# Changing a minibinder against YchJ

The starting design was an 88-residue helical minibinder that did not settle into any reliable position on its target, the UPF0225 protein YchJ from Nitrosophilus labii (possibly just one domain). All structures and binding effects here were computed, not measured.

Target sequence: MAPDALTLMKSRYCAYATGKVHYIIKTTHPDNSDYTEDTKRWKEDIALFCKNTDFLKLTVLQFIDGKEEAYVTFSAILSSGELKEKSRFLKKDGKWLYVDGEFN

Starting binder: MIEELREELRFFLAFARDYRAYYEAYGLEEIYEILDDIVIEALSDPDISEARLRSIVDALEVLFEDTPPDEWEALRDGPEELYRPRRR

In silico complex, binder last:
């Protein structure tokens, strides 16, 4: 499992870029608004996004580390356009998980 | 060039297979199992686009950019520009 939220964020970026849908779901915190126990639709939505998107460049703008809560701000240049996000991560049972993001 | 991107993927495959304990020390054990699959699928697809290969290579480079140079040099036999920026 990832040692900090920055490493987790980078691993999820790689998972999106390569279409590793199960990894995205596994690393998502239960407080995420997309979280569901019936993962069929969720998996299909992630897979479609990965299929239709090229991941061109990732720039990490800020990493605010913490013991139980952390934030990573990044800019990703996608084939669909630029995505800027301040992502929030929480630690659950010793594992960092993605919770939500603010888009700027 | 597409063949240069394929060479970089072969580098990642060799690294992942030879350095599993290293991945575990950097907290990457959960992605280790998919790295082999990612690279083999990409290298086995004769119709894969250059843009798709660039996306995969760039994502892997981001993930491993802080890997210590000594481990990368142990795997490096090609041009140095194909390896991580922190190489000598």
């Amino acid at each position: 499992m990832a040692p900090d939220a920055l490493t987790l964020m980078k691993s999820r970026y790689c998972a999106y870029a390569t279409g590793k849908v199960h990894y995205i779901i596994k690393t998502t915190h239960p407080d995420n608004s997309d979280y569901t126990e019936d993962t069929k639709r969720w998996k299909e939505d992630i897979a479609l996004f990965c299929k239709n998107t090229d991941f061109l460049k990732l720039t990490v703008l800020q990493f605010i580390d913490g013991k139980e809560e952390a934030y990573v701000t990044f800019s990703a240049i996608l084939s669909s356009g630029e995505l800027k996000e301040k992502s929030r991560f929480l630690k659950k049972d010793g594992k960092w998980l993605y919770v939500d993001g603010e888009f700027n | 060039m597409i063949e240069e991107l394929r060479e970089e993927l072969r580098f990642f495959l060799a690294f992942a297979r030879d350095y599993r304990a290293y991945y575990e020390a950097y907290g990457l054990e959960e992605i280790y199992e998919i790295l082999d699959d990612i690279v083999i699928e990409a290298l086995s697809d004769p119709d894969i686009s250059e843009a798709r290969l660039r996306s995969i290579v760039d994502a892997l480079e981001v993930l491993f950019e802080d890997t210590p140079p000594d481990e990368w040099e142990a795997l490096r036999d090609g041009p140095e520009e194909l390896y991580r920026p922190r190489r000598r």

Each mutant was made from the best design so far and compared with it. Residues belong to the binder unless marked as the target's.

## Mutant 1

R52M/A59E/V62T was expected to weaken binding. All three changes lay in helix 3, but neither design docked convincingly, so contacts could not explain the loss.

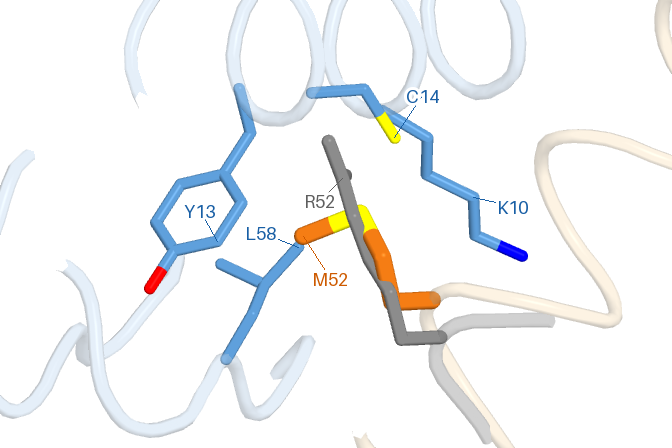
R52M near target K10, Y13, C14 and L58, with the old binder overlaid on the new pose (old side chain gray, new orange, target residues blue). Dashes in these pictures mark polar contacts in a single prediction; the text follows the consensus of the predictions, so the two can differ.

## Mutant 2

With E30W/D37Q/L60F, the predicted interaction suffered. Helix 2 lost two acidic side chains and helix 3 gained an aromatic ring, but the placement remained too uncertain to interpret.

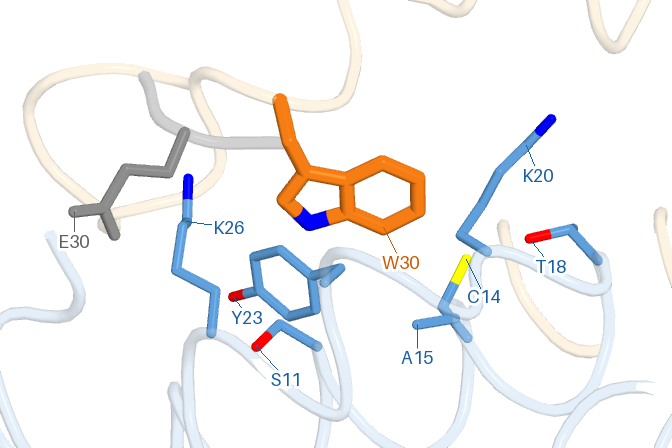
E30W near target K20, Y23 and K26.

## Mutant 3

Against the starting design, L28M/E41H/E65K lost on predicted affinity. These changes in helices 2 and 3 made the binder less negative, again without a dependable pose to explain the result.

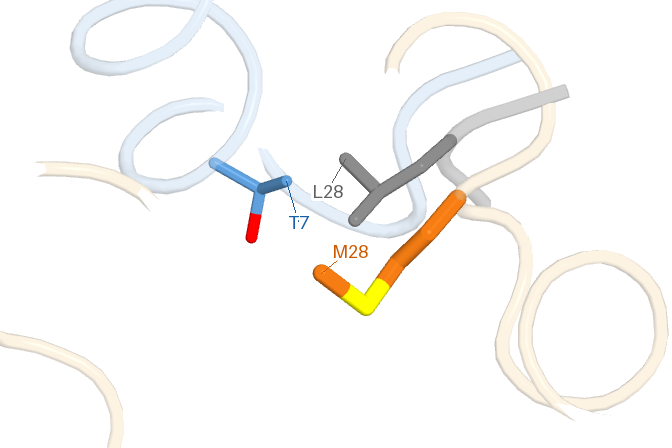
L28M near target T7.

## Mutant 4

I34L/P69S greatly strengthened the modelled interaction and was carried forward. The binder now had a defined position, with L34 in helix 2 nestled against target S11, A15, K20 and Y23. Leucine branches farther from the backbone than isoleucine and favors helices more, which may have improved the fit. S69, in helix 4, made no lasting target contact, though removing a proline could have helped indirectly.

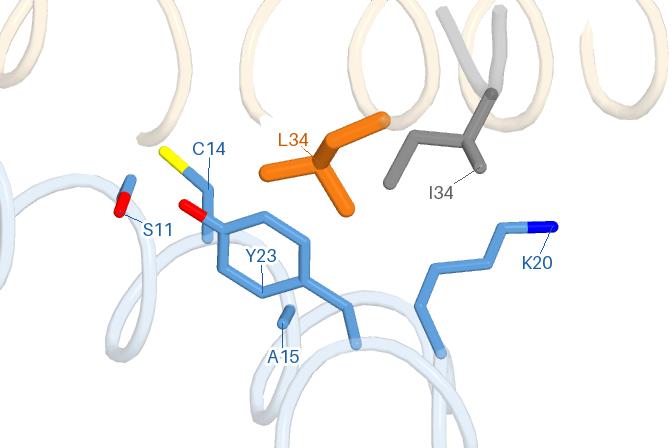
I34L among target S11, C14, A15, K20 and Y23.

## Mutant 5

L28E/I31T/D66N was dropped, with weaker predicted binding. In helix 2, E28 traded leucine's packing on target P3 for packing and a backbone hydrogen bond with target M1. The smaller, polar T31 only grazed target S11, where isoleucine had packed. In the loop after helix 3, neutral N66 lost aspartate's salt bridge to target K10. The new contacts apparently did not repay these losses.

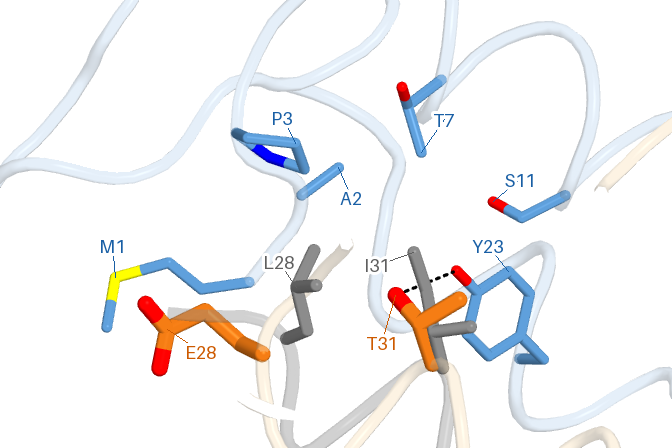
I31T and L28E near target M1, P3, S11 and Y23.

## Mutant 6

There was reason to expect that L28M/S55R/E81A made binding stronger, and it became the best design so far. In helix 3, S55 had only brushed target F55, whereas the long, positive R55 packed against target D54 and formed a salt bridge, a plausible source of the gain. M28 kept leucine's contact with target P3, and position 81 stayed off the interface.

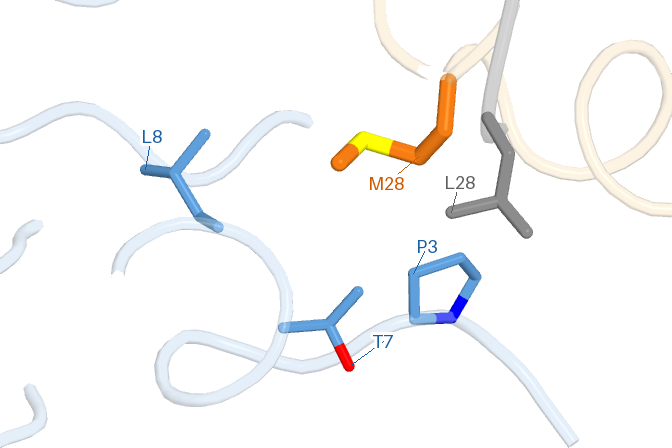
L28M near target P3, T7 and L8.

## Mutant 7

With Y22L/E29F/L34F, the computed interaction suffered badly. L22, in helix 1, lost tyrosine's hydrogen bond to the target M1 backbone, and F29 scarcely reached the target. F34 kept leucine's partners and added target C14. Although some contacts formed elsewhere, D37, I38 and A59 stopped packing on target K20, C14 and Y13, respectively. The bulky ring may have displaced its neighbors.

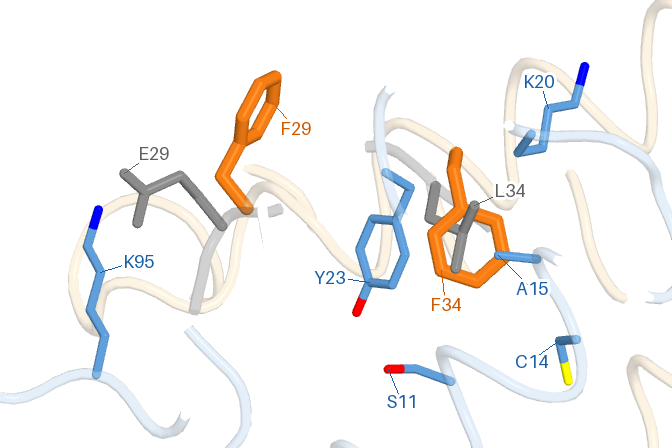
L34F and E29F near target S11, C14, A15, K20, Y23 and K95.

## Mutant 8

L5Y/E30D/E80R won on predicted affinity and was kept. Shortening the acid at position 30 in helix 2 gave up packing on target Y23, but retained the salt bridge to target K95 and added one to target K26. Aspartate seemed well placed between these lysines. Positions 5 and 80 made no persistent target contact, though indirect contributions could not be excluded.

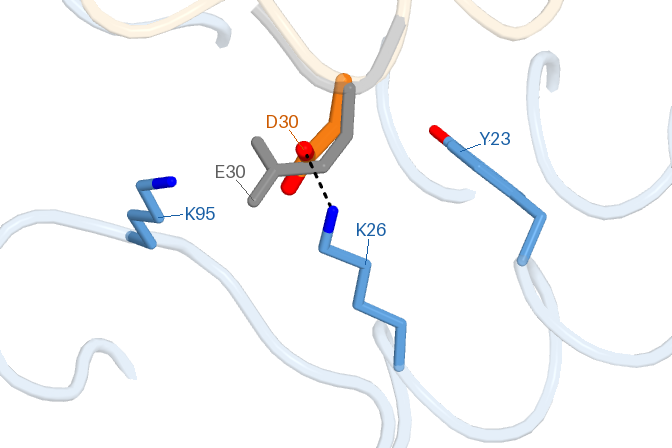
E30D near target Y23, K26 and K95.

## Mutant 9

E29D/L34Q/R52K sharply weakened the modelled interaction. The binder no longer docked reliably. Previously, E29 had paired with target K95, L34 had packed against the target's helices, and R52 had hydrogen-bonded to the target A17 backbone. Polar glutamine probably suited the L34 site poorly, but the shorter D29 and K52 may also have fallen short of their partners.

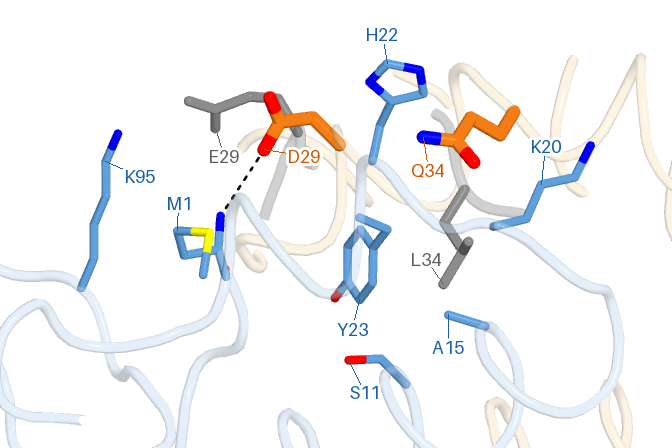
L34Q and E29D near target S11, A15, K20, Y23 and K95.

## Mutant 10

R17E/V39L/L60I was set aside, with poorer predicted binding. Positions 17 and 39 stayed off the interface, and position 60 in helix 3 skimmed target C14 before and after. However, I38 lost its packing on target C14, perhaps because the binder's helices shifted.

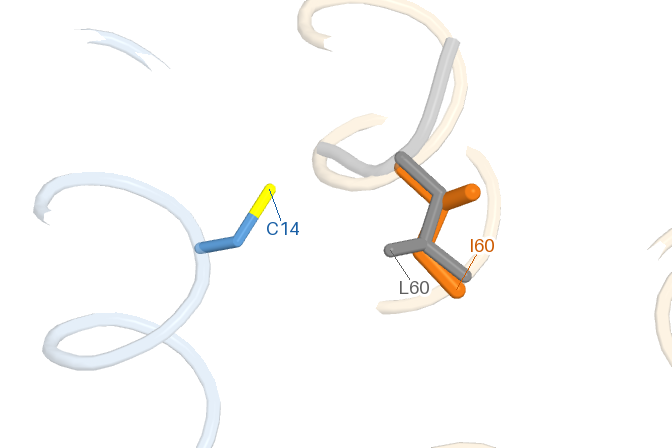
L60I near target C14.

## Mutant 11

M28I/D37G/D66L was expected to make binding much weaker. I28 added target D4 and T7 to its contact with target P3. But G37 lost the salt bridge to target K20, and L66 lost that to target K10, despite still packing there and gaining a backbone hydrogen bond. Glycine may also have loosened helix 2. Packing by I38 and L63 on target C14, and by A59 on target Y13, disappeared.

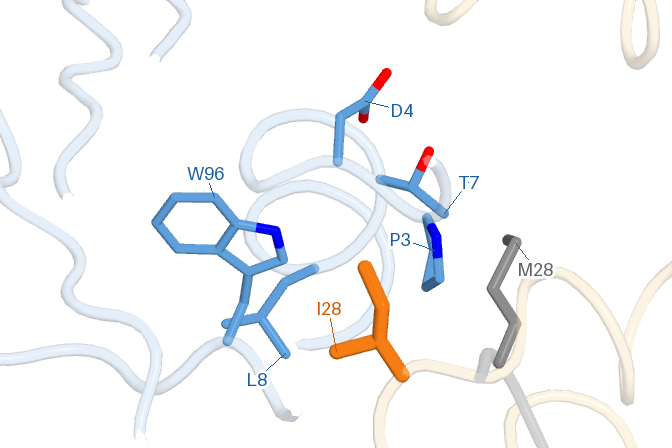
M28I near target P3, D4 and T7, with the old binder overlaid on the new pose.

## Mutant 12

With Y26L/I38L, the predicted interaction declined. Y26, in helix 1, had rested on target M1, while L26 merely brushed target D4. L38, in helix 2, kept target T18 and K20 but lost target C14. E33 gained a salt bridge to target K26, yet R55 and A59 lost packing on target D54 and Y13, suggesting that even modest changes could reseat the binder.

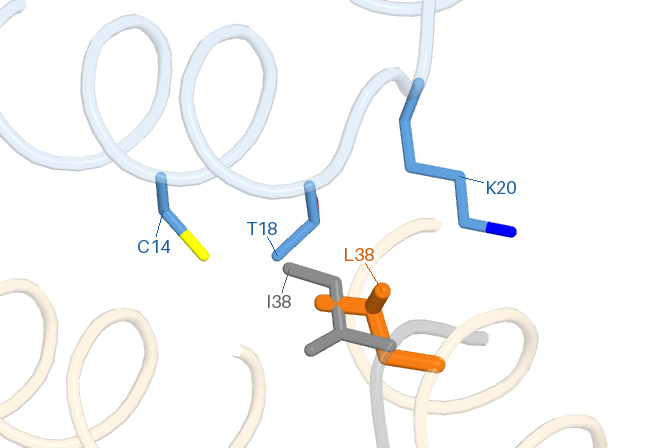
I38L near target C14, T18 and K20.

## Mutant 13

Against the best design so far, D37E/E41L/D66I lost heavily on predicted affinity. E37 still packed on target K20, but neither it nor L41 kept a salt bridge there, so retaining an acid was evidently not enough. I66 packed on target T7 and K10 but could not pair with the lysine's charge. I38 and A59 also slipped off target C14 and Y13.

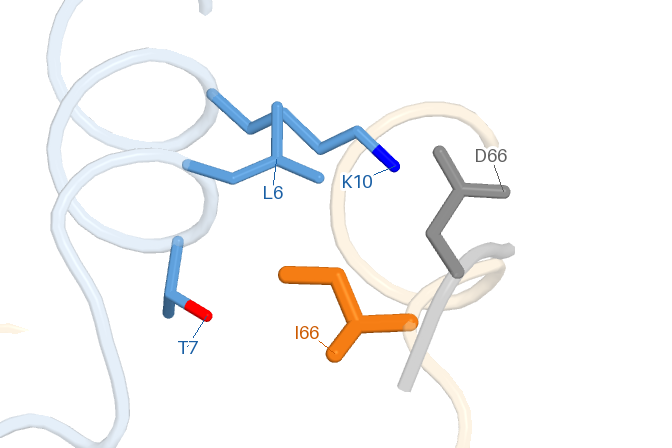
D66I near target L6, T7 and K10.

## Mutant 14

E41W/L60R/D66P greatly weakened the modelled interaction. No credible pose remained. The changes removed the acids paired with target K20 and K10, and put a charge where L60 had grazed target C14. Proline might also have constrained the loop unfavorably.

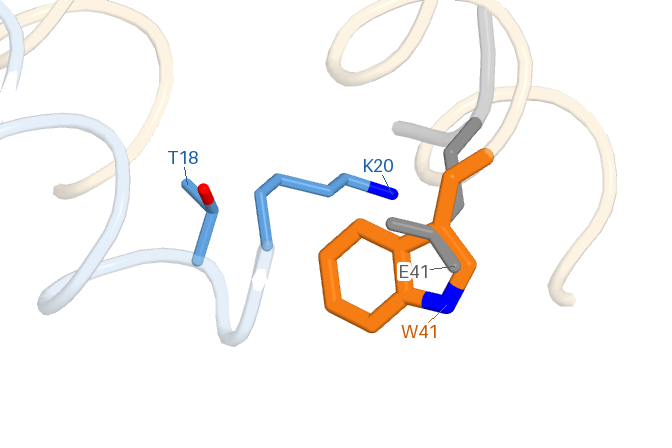
E41W near target T18 and K20.

## Mutant 15

D37Y/I56T/E71F was dropped, as predicted binding fell. Y37 packed on target K20 but lacked aspartate's salt bridge, a likely cost. Position 56 in helix 3 remained in light contact with target T18, and position 71 in helix 4 stayed clear. A59 lost its packing on target Y13.

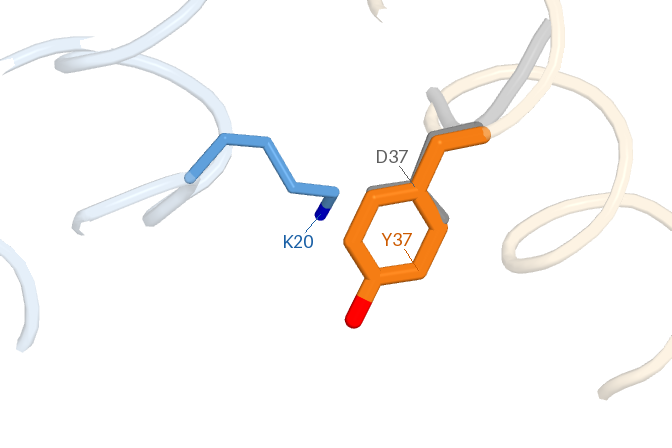
D37Y near target K20.

## Mutant 16

There was reason to expect that I31V/D37L/E71G made binding weaker. The shorter V31 packed on target A2 instead of target S11. L37, like tyrosine before it, lay against target K20 without balancing its charge. Position 71 again had no lasting contact.

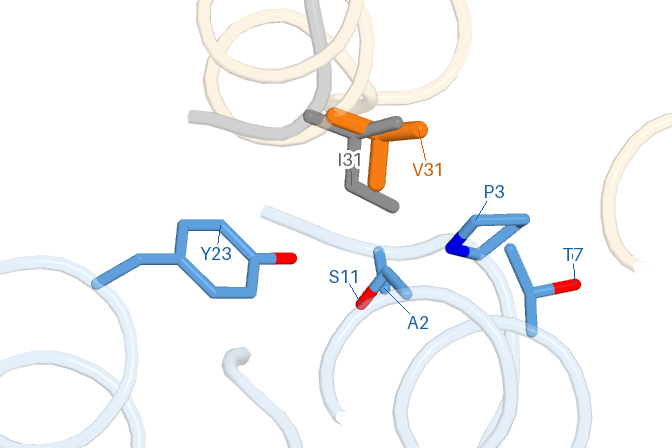
I31V near target A2, S11 and Y23.

## Mutant 17

With D30E/I31V/I38V, the computed interaction suffered greatly. E30 regained packing on target Y23 but lost the salt bridge to target K26, which E33 took up. V31 only grazed target S11, and V38 no longer reached target C14. Helix 1 gained contacts near the target's N-terminus, while A59 and L63 left target Y13 and C14. The smaller valines probably underfilled the interface.

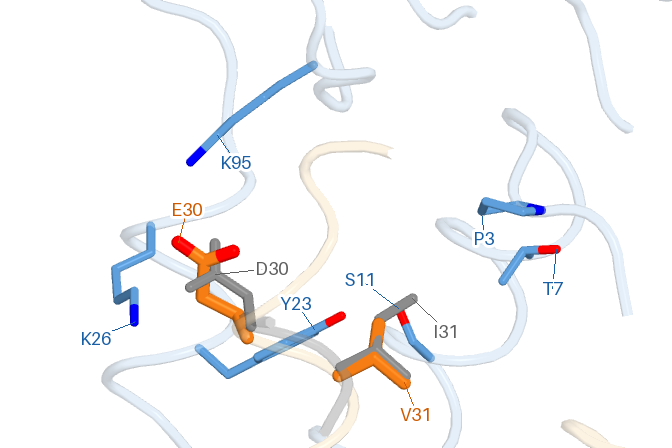
D30E and I31V near target S11, Y23, K26 and K95.

## What this target wants

The best design overall was mutant 8, carrying L5Y/L28M/E30D/I34L/S55R/P69S/E80R/E81A. It had a confidently modelled interface and far stronger predicted binding than the start.

Final binder: MIEEYREELRFFLAFARDYRAYYEAYGMEDIYELLDDIVIEALSDPDISEARLRRIVDALEVLFEDTPSDEWEALRDGPRALYRPRRR

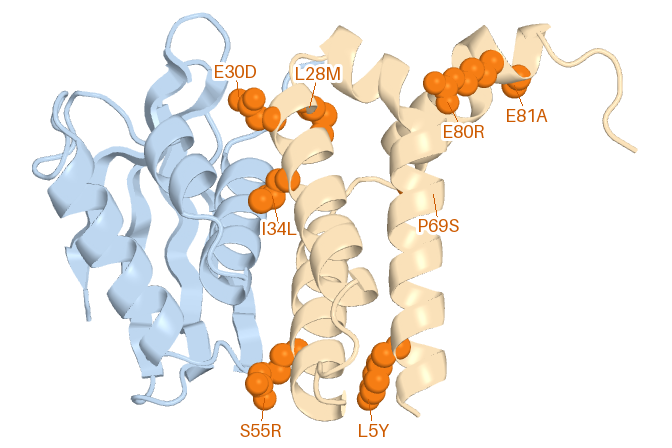
The final complex, with the target pale blue, the binder pale orange and side chains that differ from the start as orange spheres.

Because changes always came in groups, each position's preference remained an inference. The predictions favored a well-fitted nonpolar center on helices 2 and 3. L34 lay against target S11, A15, K20 and Y23, flanked by I31 on target S11 and I38 on target C14, T18 and K20. A59, V62 and L63 covered the target helix from K10 to C14, while Y26 and M28 rested on target M1 and P3.

Around that center, the predictions favored complementary charges of the right length: E29 for target K95, D30 for target K26 and K95, D37 and E41 for target K20, and D66 for target K10. R55 answered target D54, and R52 hydrogen-bonded to the target A17 backbone.

They argued against removing the acids at 37, 41 and 66, shrinking the isoleucines at 31 and 38, making position 34 aromatic or polar, and accepting new contacts at the cost of packing on target Y13 and C14.